# Antibody Fv mutants against a YolD-like family protein

The target was a YolD-like family protein from Bacillaceae.

Target sequence: MQQDRGSIKWTSLMLPEHVDLLRNLWQEDKKTSKPILDPQEIEIINDQLIYAYKQQHSVALTVYKDHAVNDYIGTIIKLDKNTNHVSLQLNKYEEVTVNFKNIISISPK

Starting Fv, numbered sequentially along each chain: VH: QVKLVQSGAEVKKPGASVKVSCKASGYRGKDLKIAWVRQAPGQGLEWIGEINALKGVANYAQKFQGRATMTADTSTSTVYMELSSLRSEDTAVYYCARLTRFNNIANVWGQGTTVTVSS VL: DIQMTQSPSSLSASVGDRVTITCQASQDIGTYLNWYQQKPGKAPKLLIYYARILKSGVPSRFSGSGSGTDYTFTISSLQPEDIATYYCQQNYSLPRTFGGGTKVEIK

Structure prediction before any mutation:
């Protein structure tokens, strides 16, 4: 099966939640506006980060920084509460570290 | 924190309409997403539909298509659900629930609005 | 529409017992399944989402598992305050649909 949240081609990514999220975030004229998440939305992000880290599951992380939205897909390798940073292993050679405050969405891959 | 406050109980006659409001107190933004769910006495939960206030798009379960209308007032962070051509089977508690913007998780619920349809 | 078949419709158990509720989807919904608790006269309360993720503040005796079409909700040690009706709900496609519910009582 080419379709689950983590292996879907763009045509198979017609699953409403993932396609709508990407399109909304990459709308050119509106992508400079950072969504302001309420505390209950932040709780959902935190739950998913902790769960995915403990399980070593791949996630899709959507990050808003510098008036731009970036998507990262990978496995969480560090949750640093003291610096409020999350580190993601994207592939064999690349990792990214992002500030927790800039994460606007997380979903299973 | 976001809280959902719904309008008060309604008593209606068959054939009438009812409009229930759901105000998202503490919500900041124009992209409020609300699902409506009802529960008839002694019965399970039934999804009616959901609305994205920013997109102005509502989706309804087929059973309610043509009878339910959802609208939003982004200036007051309030959504409305109107159900027309009421029948006794529409007697239920009507709940609104806030859906998270990107994952559609219903993590905040209103207190419910009792609608009684009787002749 | 995706049908959600939940069983049993009711159960009775003693304090401390392990309680298991199942939910079956009419098609593959991956992990897009939620579990709610509802006490009489109250709104539903989200316990678990994405089939397995425990919402913050929910006691660890609650858990969920499954993917595809078959899902299980477990209370590892039933407590008196767990008397409620539990619902599964698919969050994969519109329209969203609920299971029929499972009423849990204490013997």
């Amino acid at each position: 099966m080419q379709q689950d949240r983590g292996s879907i081609k763009w045509t198979s990514l017609m699953l409403p939640e993932h396609v709508d999220l990407l399109r909304n975030l990459w709308q050119e004229d509106k992508k400079t506006s950072k969504p302001i998440l309420d505390p209950q939305e932040i709780e959902i992000i935190n739950d998913q980060l902790i769960y995915a880290y403990k399980q070593q599951h791949s996630v899709a992380l959507t990050v808003y920084k510098d008036h731009a939205v970036n998507d990262y897909i990978g496995t969480i390798i560090k949750l640093d509460k003291n610096t409020n940073h999350v580190s993601l292993q994207l592939n064999k050679y690349e990792e990214v570290t992002v500030n927790f405050k800039n994460i606007i969405s997380i979903s299973p891959k | 924190q976001v809280k959902l406050v719904q309008s008060g109980a309604e008593v209606k006659k068959p054939g009438a309409s009812v409009k229930v409001s759901c105000k998202a107190s503490g919500y900041r933004g124009k992209d409020l997403k609300i699902a409506w769910v009802r529960q008839a006495p002694g019965q399970g939960l039934e999804w009616i539909g959901e609305i994205n206030a920013l997109k102005g798009v509502a989706n309804y379960a087929q059973k309610f298509q043509g009878r339910a209308t959802m609208t939003a007032d982004t200036s007051t962070s309030t959504v409305y659900m109107e159900l027309s051509s009421l029948r006794s089977e529409d007697t239920a508690v009507y709940y609104c629930a806030r859906l998270t913007r990107f994952n559609n998780i219903a993590n905040v619920w209103g207190q419910g609005t009792t609608v009684t349809v009787s002749s | 529409d995706i049908q959600m078949t939940q069983s049993p419709s009711s159960l009775s158990a003693s304090v401390g017992d392990r309680v298991t509720i199942t939910c079956q989807a009419s098609q593959d919904i991956g992990t897009y399944l939620n579990w709610y608790q509802q006490k009489p006269g109250k709104a539903p309360k989200l316990l678990i989402y994405y089939a397995r993720i425990l919402k913050s503040g929910v006691p660890s005796r609650f858990s969920g598992s499954g993917s595809g079409t078959d899902y299980t909700f477990t209370i590892s040690s039933l407590q008196p305050e767990d008397i409620a009706t539990y619902y599964c709900q698919q969050n994969y496609s519109l329209p969203r649909t609920f299971g029929g519910g499972t009423k849990v009582e204490i013997k």

All structures and effects on binding below were a model's predictions, and none was measured.

Mutant 1. Heavy-chain V57I and R101D, together with light-chain T31I, reduced predicted binding, and the starting Fv remained the template. In CDR-H3, Arg101 had formed a salt bridge with target Glu41 and a hydrogen bond to the target backbone at Ile36. Aspartate lost both and put like charge beside Glu41, a plausible cause of the decline. The pose shifted, and heavy-chain Arg98 picked up a salt bridge to that glutamate. Light-chain Ile31 packed against target Pro108, while heavy-chain position 57 made no steady contact.

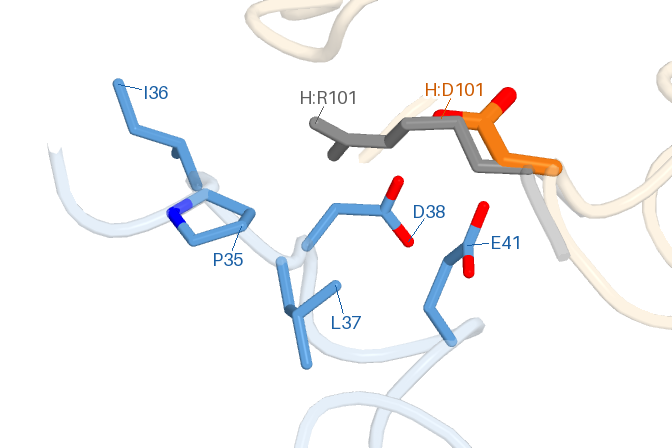
Heavy-chain R101D near target Ile36, Asp38 and Glu41, with the old side chain gray, the new one orange and target residues blue. Throughout, dashed lines are the polar contacts of just the one model drawn; the discussion ignores those that don't recur across predictions.

Mutant 2. Light-chain T31I, Y32K and R52Q improved predicted binding, and this mutant became the template. Ile31 in CDR-L1 packed against target Pro108, which threonine had only grazed. Gln52 in CDR-L2 kept arginine's packing on target Tyr51 and added a hydrogen bond to it, while Lys32 gave up a marginal contact with target Arg5. The pose shifted, taking heavy-chain Phe102 off target Pro35. Either new contact could have helped, but neither was tested alone.

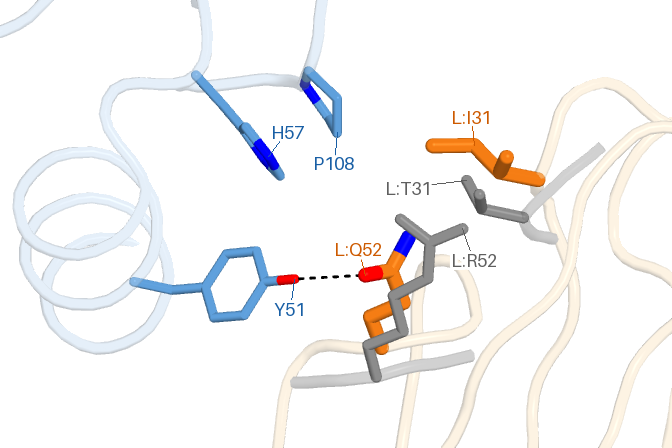
Light-chain R52Q and T31I with target Tyr51, His57 and Pro108.

Mutant 3. Heavy-chain R101D on its own greatly reduced predicted binding. As in mutant 1, the salt bridge to target Glu41 and the hydrogen bond to target Ile36 disappeared. Asp101 still bonded to Glu41 through its own backbone, and heavy-chain Arg98 again gained a salt bridge there, but this did not compensate. Swapping attraction for repulsion at this acidic patch was the likely cost.

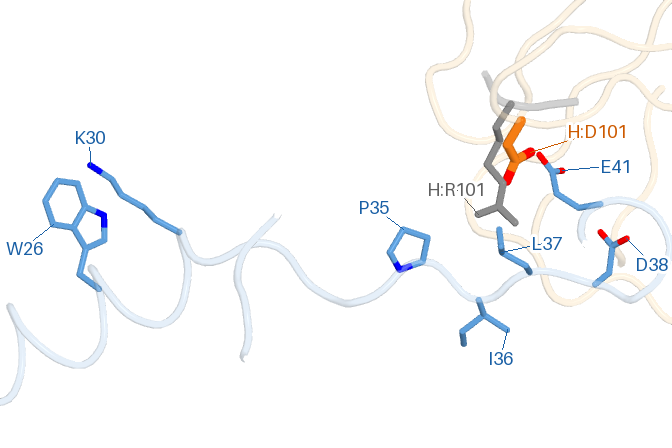
Heavy-chain R101D with target Pro35, Ile36, Asp38 and Glu41.

Mutant 4. Heavy-chain F102G with light-chain Y92D scored above the template and replaced it. Phe102 had rested on target Ser105, which glycine hardly reached, and light-chain position 92 had no steady contact before or after. Heavy-chain Arg101 traded its hydrogen bond to target Ile36 for packing on target Leu37, and heavy-chain Asn107 gained packing on target Ile44. Glycine may have let CDR-H3 settle differently, although the mutated residues' own contacts did not explain the gain.

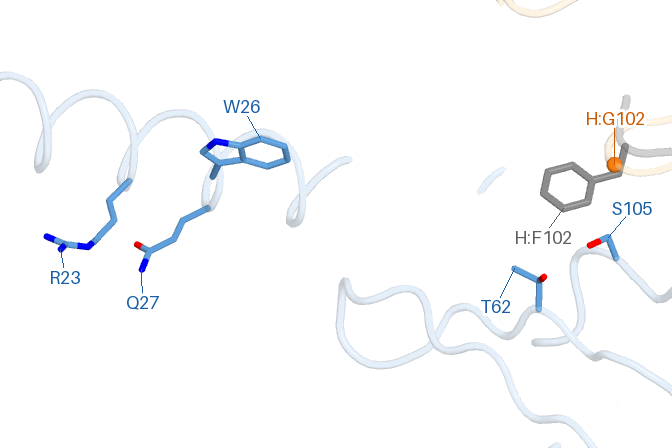
Heavy-chain F102G with target Trp26, Thr62 and Ser105.

Mutant 5. The light-chain framework mutation Y49I was predicted to be helpful and was carried into the template. Tyrosine had packed on target Ile44 and Gln48 and hydrogen-bonded to Asp47 and the Ile44 backbone. Isoleucine kept only the Gln48 packing, and heavy-chain Arg101 left target Leu37. However, light-chain Lys55 now formed a salt bridge with target Glu43 and packed on target Ile44. The smaller side chain may have allowed this neighbour a better fit against the acidic helix.

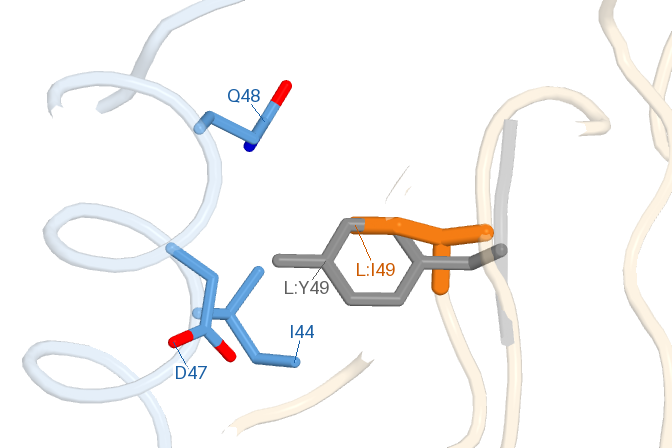
Light-chain Y49I with target Ile44, Asp47 and Gln48.

Mutant 6. With heavy-chain R101W and V108D, predicted binding fell sharply. The model could not place this Fv with confidence, so no new contacts could be assigned. In the template, Arg101 paired with target Glu41 and lay against Pro35 and Ile104, while heavy-chain Val108 packed on target Gln40. Losing the positive charge and adding a carboxylate near an acidic surface could both have contributed.

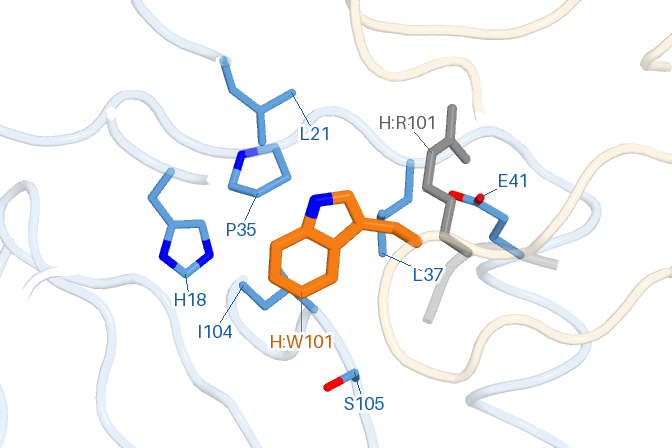
Heavy-chain R101W with target Pro35, Leu37, Glu41 and Ile104.

Mutant 7. Heavy-chain N103I plus light-chain I49H and I53L scored far below the template. Ile103 touched target Ser107 but could not make asparagine's hydrogen bond to the target Ile106 backbone. Heavy-chain Arg101 also lost its packing and backbone hydrogen bond with target Glu41. On the light chain, His49 gained hydrogen bonds to target Asp47 and Gln48, and Leu53 kept isoleucine's contacts. This suggested a disturbed CDR-H3, though the mutations were not separated.

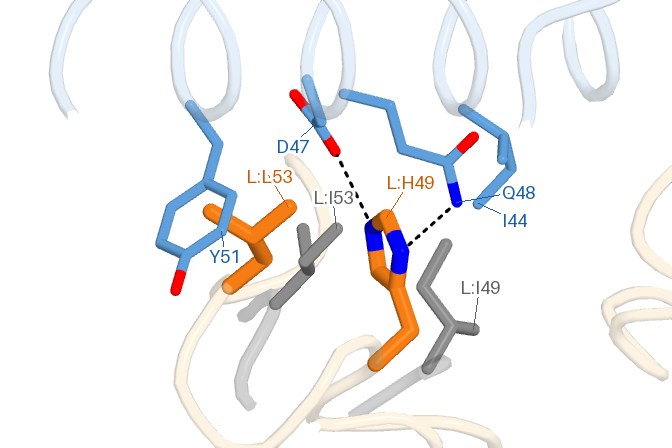
Light-chain I53L and I49H with target Ile44, Asp47, Gln48 and Tyr51.

Mutant 8. Predicted binding was essentially unchanged by heavy-chain N107Y with light-chain Y50W, and the template was kept. Tyr107 gave up asparagine's hydrogen bond to the target Gln40 backbone, but bonded to target Asp38 and packed more widely. Trp50 extended tyrosine's footprint on target Gln48 and Pro108 to Tyr51, Ile106 and Ser107. Lost packing elsewhere, including heavy-chain Arg98 on target Glu41, may have offset these additions.

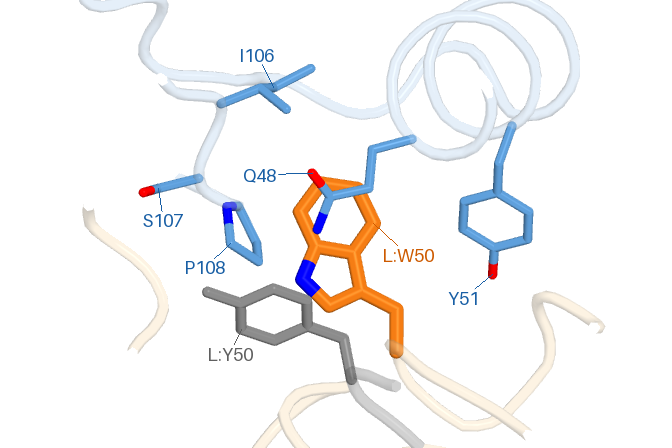
Light-chain Y50W with target Gln48, Tyr51, Ile106, Ser107 and Pro108.

Mutant 9. Light-chain S56R, in CDR-L2, was predicted to be harmful. Serine had hydrogen-bonded to target Glu43. Arginine kept only the position's backbone hydrogen bond to target Asp47 and formed no salt bridge, despite the acids nearby. Heavy-chain Arg101 also lost packing on target Glu41. A short hydroxyl side chain apparently suited this spot better than a long, charged one.

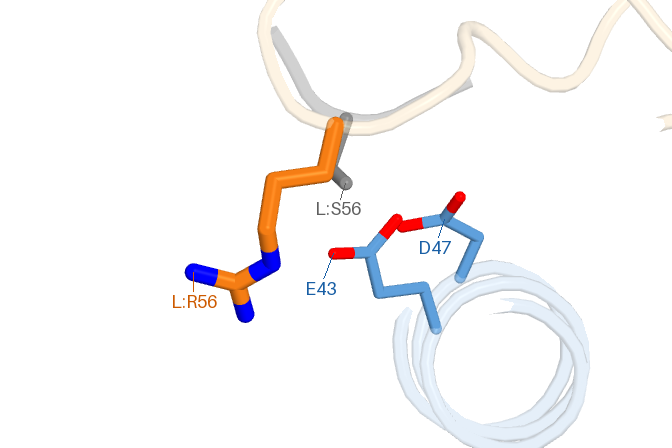
Light-chain S56R with target Glu43 and Asp47.

Mutant 10. Combining heavy-chain T100N with light-chain Y50M and S56R strongly reduced predicted binding. Arg56 again lacked the hydrogen bond to target Glu43, while Met50 kept tyrosine's packing partners. Asn100 packed on target Glu41, which threonine had only brushed, and heavy-chain Arg98 and Arg101 lost their salt bridge and packing with it, respectively. Crowding around that glutamate may have added to the cost of S56R.

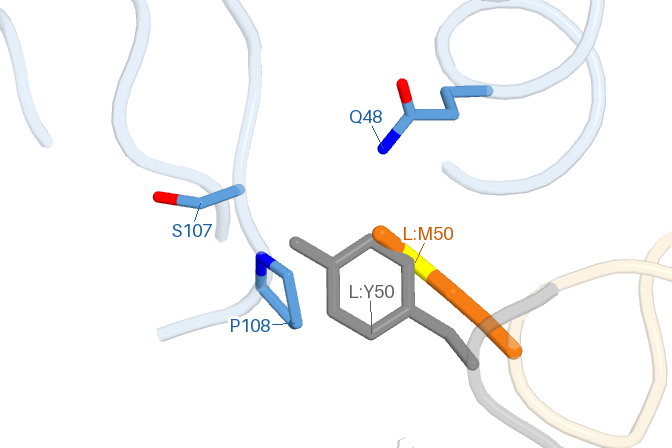
Light-chain Y50M with target Gln48, Ser107 and Pro108.

Mutant 11. Heavy-chain R98H with light-chain Q52Y was predicted to be very harmful. Arg98 in CDR-H3 had formed salt bridges with target Asp38 and Glu41, whereas the shorter, mostly neutral histidine made only faint contact with Asp38. Tyr52 packed on target Tyr51 without glutamine's hydrogen bond, and heavy-chain Asn107 lost its bond to target Gln40. The missing charge pairs were the likeliest cause.

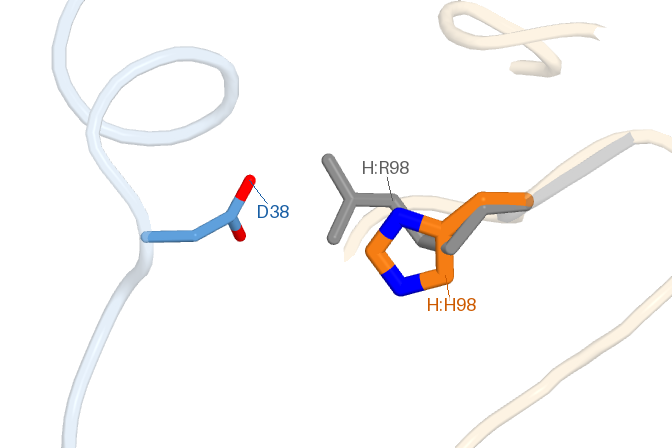
Heavy-chain R98H with target Asp38, the old binder laid onto the new pose.

Mutant 12. Heavy-chain R28S and N107S left predicted binding far below that of the template. Arg28 in CDR-H1 had packed on target Ile36, and Asn107 had packed on target Ile44 and bonded to the Gln40 backbone. Both serines seemed too short to keep more than glancing contact. Unlike the tyrosine in mutant 8, Ser107 offered nothing in exchange for the lost hydrogen bond.

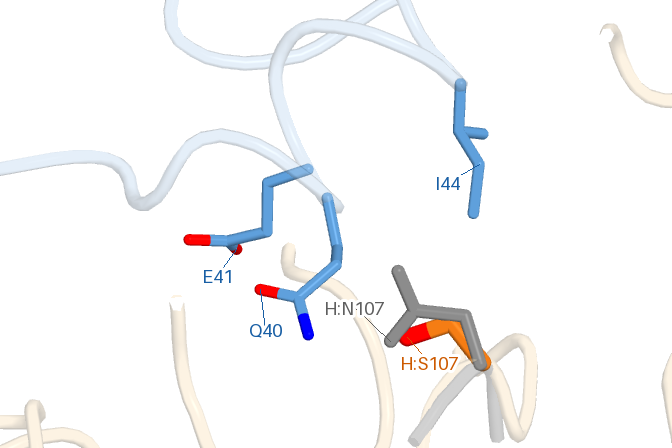
Heavy-chain N107S with target Gln40, Glu41 and Ile44.

Mutant 13. Heavy-chain Y27G with light-chain Y50I and L54R scored below the template. Gly27 lost a slight contact with target Asp38, Ile50 still packed on target Gln48 and Pro108, and Arg54 stayed at the fringe of target Asp47, as leucine had. These small changes did not explain the result. Indirect losses may have mattered, as heavy-chain Arg98 and Arg101 stopped packing on target Glu41 and Pro35, respectively.

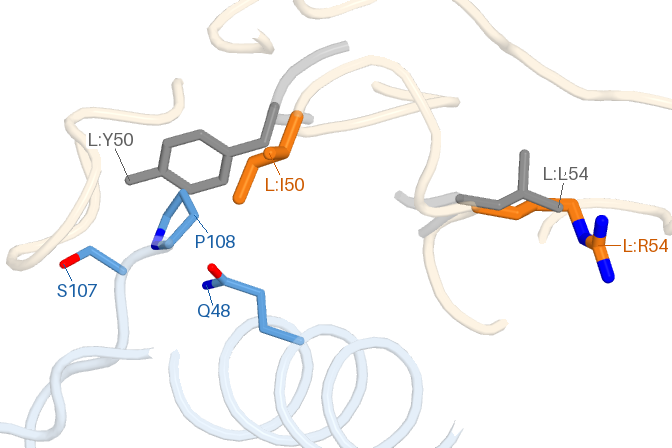
Light-chain Y50I and L54R with target Gln48, Ser107 and Pro108.

Mutant 14. Light-chain Y50Q was predicted to be harmless but no improvement, so it was not retained. Glutamine kept the contact with target Pro108 and replaced ring packing on target Gln48 with a hydrogen bond. Light-chain Ile49 moved its packing from target Gln48 to Ile44. The exchange appeared about even, suggesting that position 50 did not need an aromatic ring.

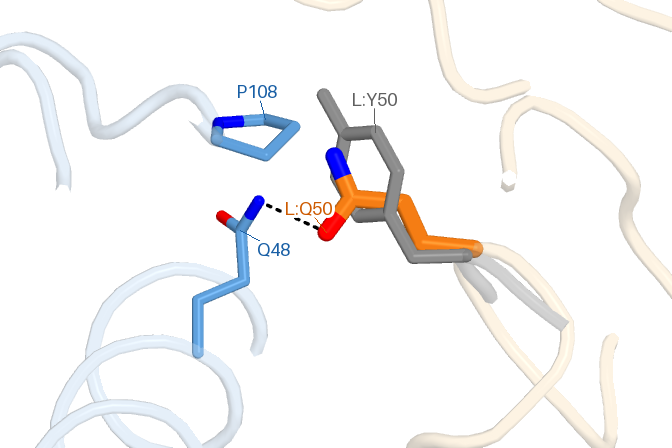
Light-chain Y50Q with target Gln48 and Pro108, the old binder laid onto the new pose.

Mutant 15. Predicted binding was reduced by heavy-chain T100I. Isoleucine packed on target Glu41 and Ile44, which threonine had scarcely reached. However, heavy-chain Arg98 lost its salt bridge to Glu41, and heavy-chain Arg101 lost its backbone hydrogen bond to that residue and its packing on target Pro35. As with asparagine in mutant 10, a larger residue here seemed to displace more valuable contacts.

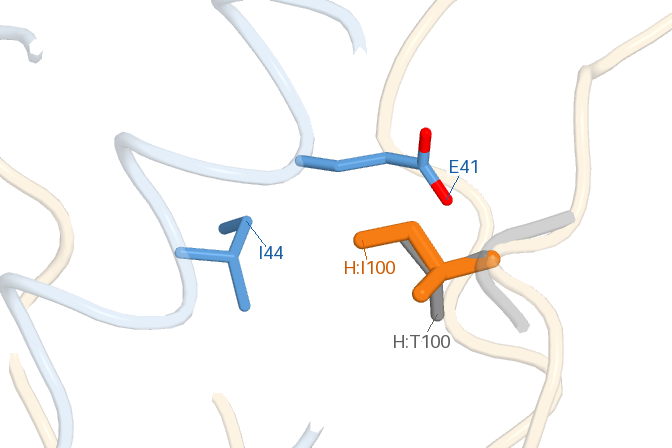
Heavy-chain T100I with target Glu41 and Ile44, the old binder laid onto the new pose.

Mutant 16. Heavy-chain R98T and N107T together scored far below the template. Thr98 made no steady contact, forfeiting the salt bridges to target Asp38 and Glu41. Thr107 still packed on target Ile44 but lost the hydrogen bond to target Gln40, and heavy-chain Val2 lost its bond to Gln40 too. Alongside mutant 11, this pointed to a need for arginine at position 98, though it was never replaced alone.

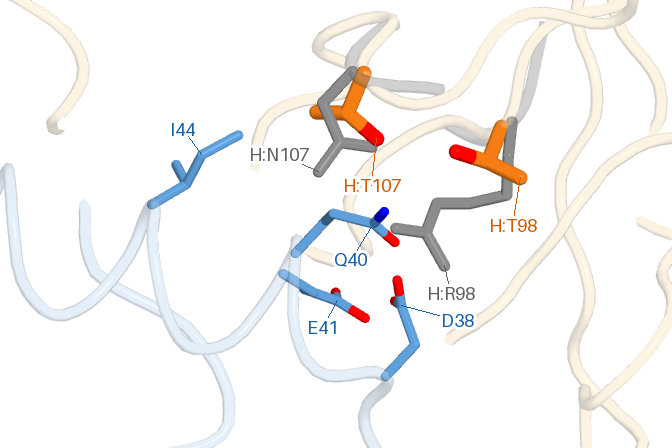
Heavy-chain N107T and R98T with target Asp38, Gln40, Glu41 and Ile44.

The best design was mutant 5, carrying heavy-chain F102G and light-chain T31I, Y32K, Y49I, R52Q and Y92D. Its predicted binding was greatly improved over the starting Fv, and its interface was modelled with confidence.

Final Fv: VH: QVKLVQSGAEVKKPGASVKVSCKASGYRGKDLKIAWVRQAPGQGLEWIGEINALKGVANYAQKFQGRATMTADTSTSTVYMELSSLRSEDTAVYYCARLTRGNNIANVWGQGTTVTVSS VL: DIQMTQSPSSLSASVGDRVTITCQASQDIGIKLNWYQQKPGKAPKLLIIYAQILKSGVPSRFSGSGSGTDYTFTISSLQPEDIATYYCQQNDSLPRTFGGGTKVEIK

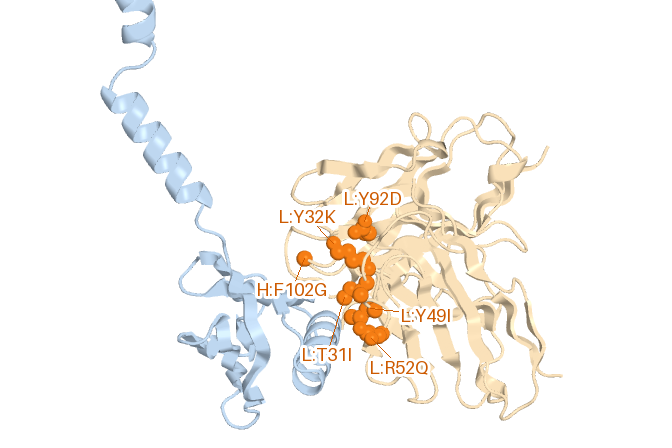
The final complex, with the target pale blue, the Fv pale orange and side chains that differ from the start as orange spheres.

Overall, the predictions favored positive charge against target Asp38 and Glu41, supplied by heavy-chain Arg98 and Arg101. Around these, they favored a small threonine at heavy-chain position 100, tolerated glycine at 102, and kept Asn103 and Asn107 bonding to the target backbone, although tyrosine at 107 was accepted in one pairing. On the light chain, they favored a compact hydrophobe at 49, with Lys55 and Ser56 meeting target Glu43. Ile31 on target Pro108 and Gln52 on target Tyr51 were supported only as part of a group, and light-chain position 50 accepted a polar or aromatic residue. The clearest things to avoid were an acid at heavy-chain 101, more bulk at heavy-chain 100 and arginine at light-chain 56. Every combination that removed heavy-chain Arg98 or shortened heavy-chain Asn107 also greatly reduced predicted binding.